# Side-chain swaps in a minibinder against a CatB-related O-acetyltransferase

The surface covered by the binder comprised strands and loops near both ends of the target chain, a CatB-related O-acetyltransferase from an unclassified Phenylobacterium. The 87-residue binder met it with two helices. All structures and binding effects described here were computed, not measured.

Target sequence: MTQATFVISPQTFLNGLVVLETPFRVMANVVLNNVRGGAFSYISPQTTLHYTDIGRYCSIGDHVSVLTDHPLDGLTTSPFAYEQLFPSPFDGPPVASFEKLKRTTIGNDVWIGAGVKLKTGLTIGDGAVIAAGAVVTKDVPPYAIVGGVPARTIRYRFDEAMIDRLRALEWWRYNLIGRAFDLTNPAKAVDEIEAAVGEGRLTPHAPEWWSFKKTDNAIRRERA

Starting binder: GKKKKVTEKDIKNAIEDLEANILNMEDALKEIESVAKKLAKSGGDSPRSHYLQMDLQELIDMFAQTLENFFETAEKLEKLIEEYKKQ

Modelled complex:
């Protein structure tokens, strides 16, 4: 029974491959350029993501941007030197390519605050938190809370023992729909989920991926 | 230039857009119902209630925009069928 559930704003801009796992929400004026996103995640308005993989249970704030890069060591930082951005006769000489966008990986259960800027090509670990307005230039470890310009680790969500348990459990793999876990109590929830998994009372959440594209008058989807 | 003739593919594409708009409206309505039920249970004038109200309004705006797109697509399909019959 394929009951795909998506809330996708008609004001979303879609480019390239956009593949989302049900359920997923994309709000107004979001730009998705070659993005893959996992179930139970949402993206708030006016966020721009390029070449980004997103895990399950992510909360992505408004006005978040994955940034492009420019070369620093050539004669110019301009794309004139490496990209045919402008039409003839204003095109530049043939040159070696420059990779201005690299694949960014956002794990599972990640919270990215409003106004965050991410350097292209980063890995944001499972359970990480990025405080609003941060400029992130380096990978973020699992369950780290980072903030500032440039972002630094403020602390971790849990002690090392609990982080080890969460990383081993990967609770986001399992179907939690209709289960009576108290998810506001992490120690109790982890105990109960571990027990349910060990006793075979939880099954994996079956992934259902859909590809999206935008026409002049509609956002279309098809099973991926 | 010259007017292009309407093809069966043009009509099929318009129908597919119409179907996509219906599906997207259905998704929005399911979420509107869900948020409205949560709002009814939230007990009045609270921060939770205010967040649910904002979420509900955003969903209604999405539905309204998708409904507008549906009508535009329906009008386009009607014109395409009319032109196709004349050829």
């Amino acid at each position: 029974m394929t009951q795909a559930t998506f809330v996708i704003s008609p004001q979303t801009f879609l480019n390239g491959l956009v593949v989302l796992e049900t359920p997923f929400r994309v709000m107004a004026n979001v730009v998705l350029n070659n993005v893959r996103g996992g179930a139970f995640s949402y993206i708030s308005p006016q966020t721009t993501l390029h070449y980004t993989d997103i895990g399950r249970y992510c909360s992505i704030g408004d006005h978040v941007s994955v940034l492009t890069d420019h070369p620093l060591d050539g004669l110019t930082t301009s794309p004139f030197a490496y990209e045919q951005l402008f039409p003839s006769p204003f095109d530049g000489p043939p040159v070696a390519s420059f990779e201005k966008l690299k694949r960014t990986t956002i794990g599972n259960d990640v919270w990215i605050g409003a106004g965050v800027k991410l350097k292209t090509g980063l890995t944001i670990g499972d359970g990480a938190v990025i405080a609003a307005g941060a400029v992130v230039t380096k990978d973020v470890p699992p369950y780290a809370i980072v903030g500032g310009v440039p972002a630094r680790t403020i602390r971790y969500r849990f002690d090392e023992a609990m982080i080890d348990r969460l990383r081993a459990l990967e609770w986001w793999r399992y179907n939690l729909i209709g289960r009576a876990f108290d998810l506001t109590n992490p120690a109790k929830a982890v105990d109960e989920i571990e027990a349910a998994v060990g006793e075979g009372r939880l099954t994996p959440h079956a992934p259902e991926w859909w590809s999206f594209k935008k026409t002049d008058n509609a956002i279309r989807r098809e099973r991926a | 230039g010259k007017k292009k003739k309407v093809t069966e593919k043009d009509i099929k594409n318009a129908i597919e857009d119409l179907e996509a708009n219906i599906l997207n409206m259905e998704d929005a309505l399911k979420e509107i119902e869900s948020v409205a039920k949560k709002l009814a249970k939230s007990g009045g004038d609270s921060p939770r209630s205010h967040y649910l109200q904002m979420d509900l309004q955003e969903l209604i705006d999405m539905f309204a925009q998708t409904l507008e797109n549906f009508f535009e697509t329906a009008e386009k399909l009607e014109k395409l069928i009319e032109e196709y019959k004349k050829q």

Each round made swaps in the running best, initially the starting binder, and was compared with it. Swaps were carried forward only where stated.

## Round 1: D17V/M62S/E72Y

D17V/M62S/E72Y was expected to reduce affinity sharply, and no reliable complex emerged. Binder D17, on helix 1, had formed a hydrogen bond to target T215 and a salt bridge to R220, neither possible for valine. On helix 2, M62 had lain against target V7, S9 and M27, and E72 had hydrogen-bonded to N217. No single swap could be blamed.

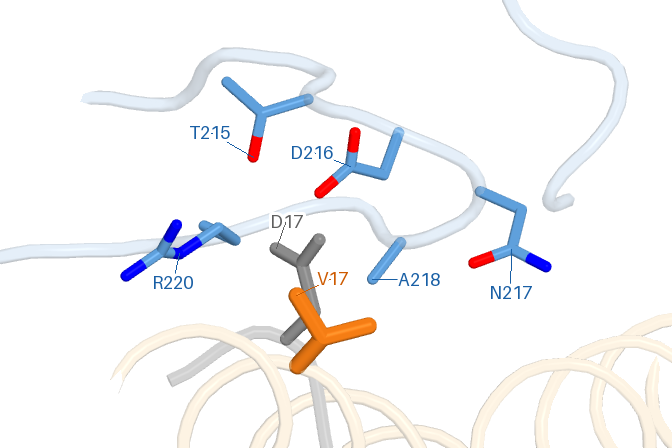
D17V beside target T215, A218 and R220, with the old side chain gray, the new one orange and target residues blue. Dashes in these pictures mark polar contacts in a single prediction; the discussion ignores those that don't recur across predictions.

## Round 2: D27A/E31R

The predicted effect of D27A/E31R was strongly negative, leaving the binder's placement uncertain. Binder D27 had rested on target F6 and paired with R221, while E31 had touched V7. Removing both acids and adding a positive charge probably suited this arginine-bearing surface poorly.

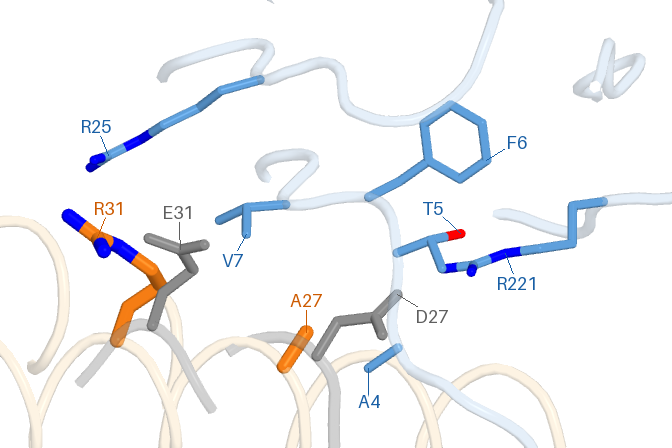
D27A/E31R near target F6, V7, R25 and R221.

## Round 3: Q57K

Q57K performed about as well as the running best in silico. Neither side chain at this helix 2 position made lasting contact with the target, which likely explained the indifference.

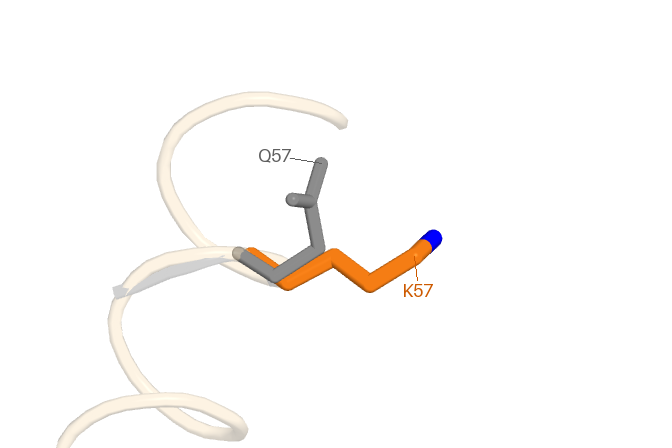
Q57K, with no target residue close enough to be drawn.

## Round 4: N21Y/E31D/T66V

N21Y/E31D/T66V was expected to hurt badly and gave no dependable binding arrangement. Binder N21 had hydrogen-bonded to the backbone of target N217 and touched A218, a spot where tyrosine may have been too bulky. However, E31 by target V7 and T66 at the edge of P10 changed too.

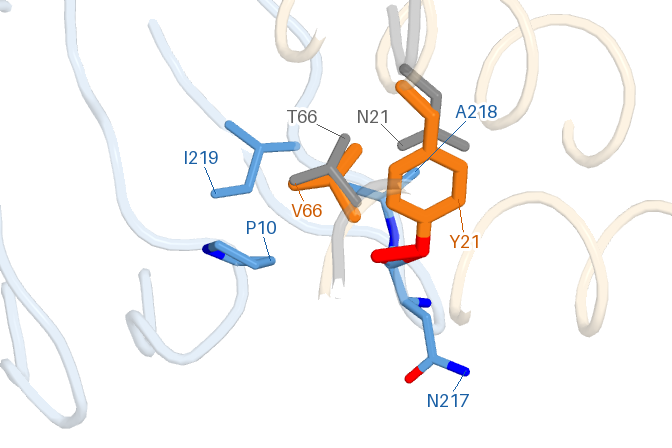
N21Y and T66V near target P10, N217 and A218.

## Round 5: D17E/E31P/M62F

D17E/E31P/M62F underperformed in silico. The longer binder E17 kept the hydrogen bond to target T215 and added one to the D216 backbone, but lost the R220 salt bridge and approached the like charge of D216. Binder P31, a poor helix former, only grazed target V7, while F62 exchanged M27 for I8 and P10. Hydrogen bonds from binder N13 to target R220 and from E72 to N217 also vanished.

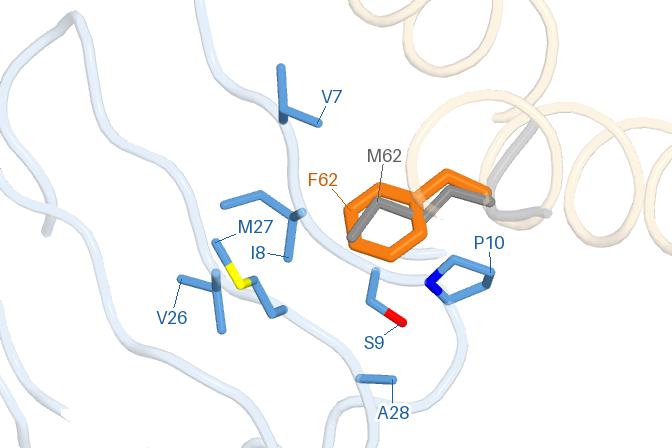
M62F among target V7, I8, S9, P10 and M27.

## Round 6: A20V/L23E/D27G

For A20V/L23E/D27G, the predicted effect was severely negative, and the complex could not be modelled with confidence. Binder A20 had sat against target R220, and L23 against R221. Glycine removed the salt bridge from binder D27 to R221 and may have loosened helix 1; the new acid at 23 did not rescue the design.

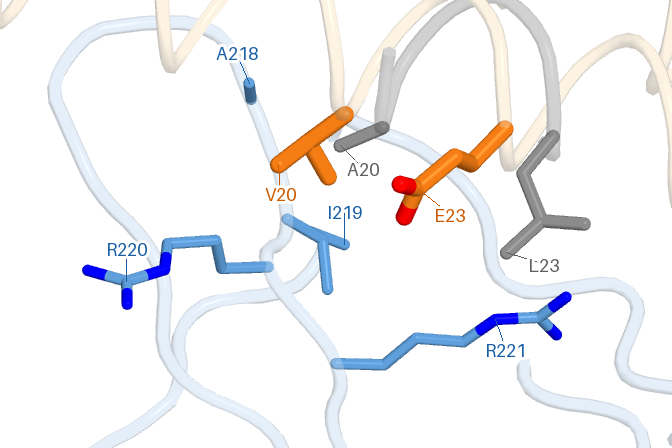
A20V and L23E beside target R220 and R221.

## Round 7: E31D/E72P

E31D/E72P was expected to reduce affinity. Binder D31 still touched target V7, and M62 gained contact with I8, but P72 lost the hydrogen bond to N217 and scarcely reached it. Proline, lacking a backbone NH, may also have strained helix 2.

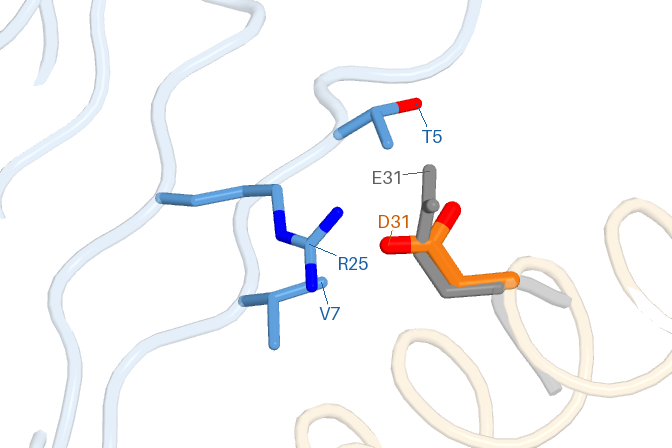
E31D near target T5, V7 and R25.

## Round 8: M62E/N69L

The predicted effect of M62E/N69L was neutral. Binder E62 left target V7 and M27, kept S9, reached P10 and paired with R25, while L69 settled against N217. Other gains included binder Q65 touching target Q11, but E58 left M27 and E72 lost its hydrogen bond. Gains and losses may have cancelled.

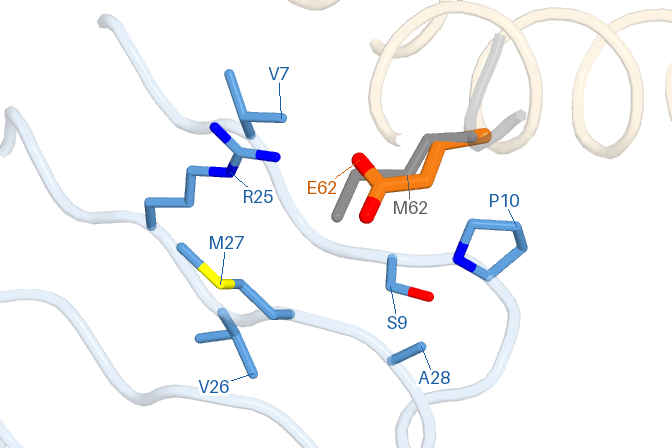
M62E among target V7, S9, P10, R25 and M27.

## Round 9: D17N/E31N/D55G

D17N/E31N/D55G underperformed by a wide margin in silico, with no trustworthy placement. Three acids were removed together, including binder D17 and D55, the salt-bridge partners of target R220 and R25. Lost charge complementarity was a plausible cause, as was a flexible glycine in helix 2.

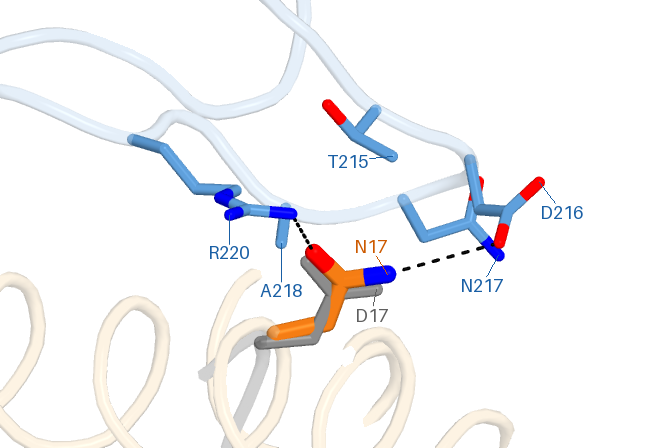
D17N near target T215, A218 and R220.

## Round 10: D17N/D55E/E58K

D17N/D55E/E58K was expected to hurt. Binder N17 hydrogen-bonded to target T215 and R220 but, being neutral, could not form the salt bridge. Binder E55 preserved the pairing with target R25, whereas K58 largely withdrew from M27. The loss of negative charge at 17 or 58 may have been responsible.

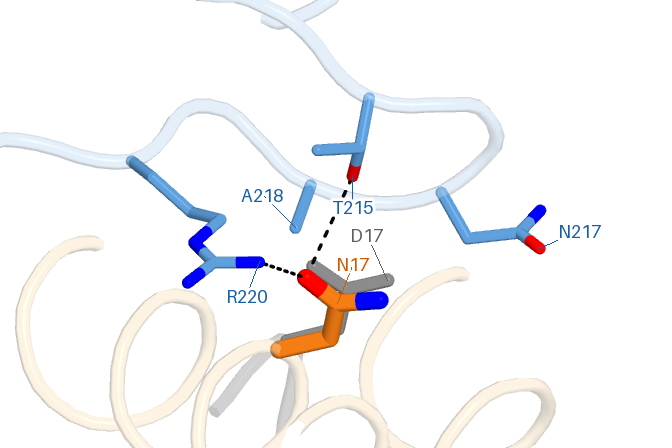
D17N with target T215, N217, A218 and R220.

## Round 11: E16D

E16D was expected to leave affinity essentially unchanged. The shorter acid hardly reached target R220, giving up its salt bridge, and binder E72 lost its hydrogen bond to N217. Both interactions therefore appeared dispensable.

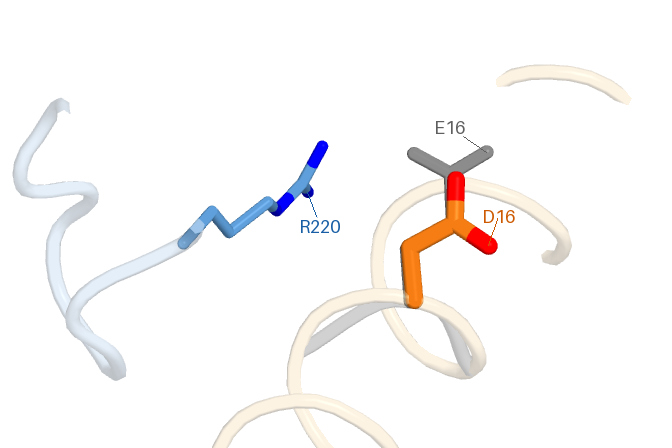
E16D beside target R220.

## Round 12: Q65L/E72K

Q65L/E72K outperformed the running best in silico and replaced it. Binder Q65 had touched target P10, and L65 covered both P10 and Q11. Binder K72 leaned on target N217 in place of the earlier hydrogen bond. Leucine plausibly suited the nonpolar proline ring, although neither swap was tested alone.

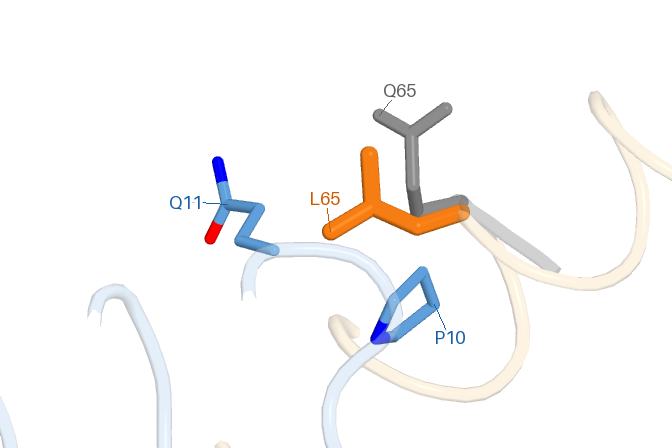
Q65L against target P10 and Q11.

## Round 13: T73A

T73A, made with L65 and K72 in place, was expected neither to help nor to hurt. Alanine kept little of threonine's contact with target N217, and binder N21 lost touch with A218, suggesting that these contacts contributed little.

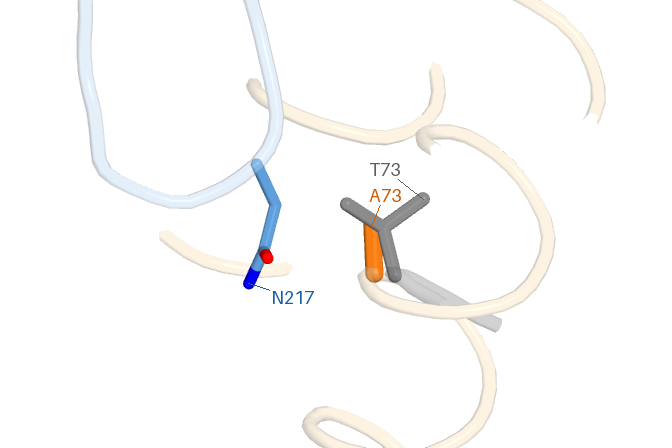
T73A near target N217.

## Round 14: N13S/T66I/F70Y

N13S/T66I/F70Y was expected to enhance affinity and became the running best. Binder S13 retained the backbone hydrogen bond to target R220 and added a side-chain one. Binder I66 lay against target P10, which threonine had only brushed, while position 70 stayed clear of the target. Either new interaction could have accounted for the gain.

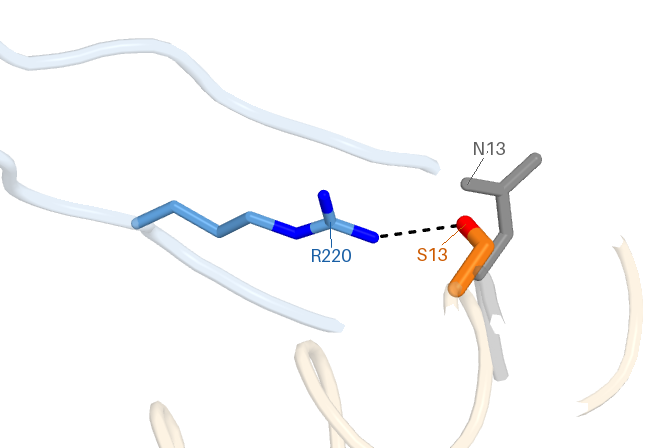
N13S beside target R220.

## Round 15: A20V/L23Y/D27P

A20V/L23Y/D27P was expected to reduce affinity drastically, and no credible complex formed. In the running best, binder D27 had touched target F6, hydrogen-bonded to its backbone and paired with R221. Proline could supply neither polar interaction and may have kinked helix 1. The larger residues at 20 and 23 may also have crowded target R220 and R221.

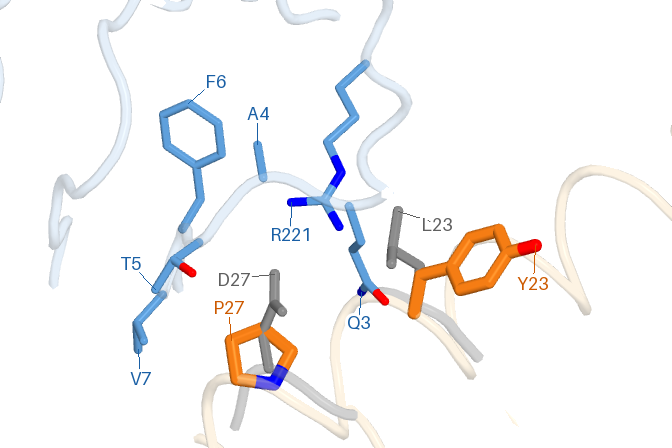
D27P and L23Y near target T5, F6 and R221.

## Round 16: M62T

The predicted effect of M62T was positive, and the swap was carried forward. Methionine had spanned target V7, I8, S9 and M27, whereas threonine touched only S9. Binder L59 gained contact with target R25, and E31 lost a salt bridge to R25 present in the running best. These contacts did not readily explain the gain.

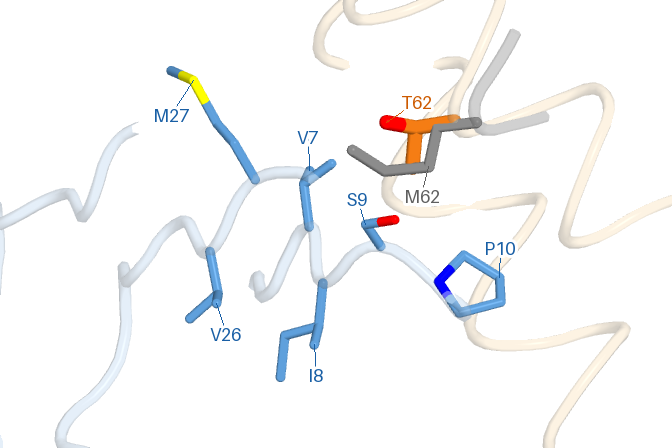
M62T near target V7, I8, S9 and M27.

## The final design

The best design overall carried N13S/M62T/Q65L/T66I/F70Y/E72K. It far outperformed the starting binder in silico, and its interface was modelled with confidence.

Final binder: GKKKKVTEKDIKSAIEDLEANILNMEDALKEIESVAKKLAKSGGDSPRSHYLQMDLQELIDTFALILENYFKTAEKLEKLIEEYKKQ

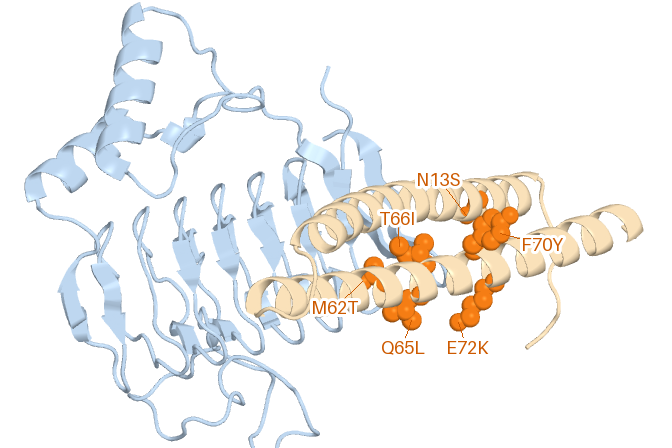
The final complex, with the target pale blue, the binder pale orange and side chains that differ from the start as orange spheres.

## What the predictions favored

On helix 1, the predictions favored aspartate at binder 17, facing target T215 and R220, and at 27, facing F6 and R221. Every design altering either fared worse, though always with other swaps present. Small A20, nonpolar L23 and the amides N21 and N24, which hydrogen-bonded to the target backbone, completed this face; N24 was never varied. Serine suited 13, and either acid served at 16. Designs replacing E31 also fared worse, although it made no steady contact in the final complex.

On helix 2, the favored pattern was an acid at binder 55 for target R25, and aliphatic residues at 65 and 66 over P10. Threonine at 62 was the only gain traced to a single swap. Lysine at 72 was compatible with target N217, and binder 57 and 73 tolerated the changes tried.

The predictions argued against removing the acids that paired with target R220, R221 and R25, placing proline or glycine in the helices, and enlarging binder 20 or 21, although each warning rested on combined swaps.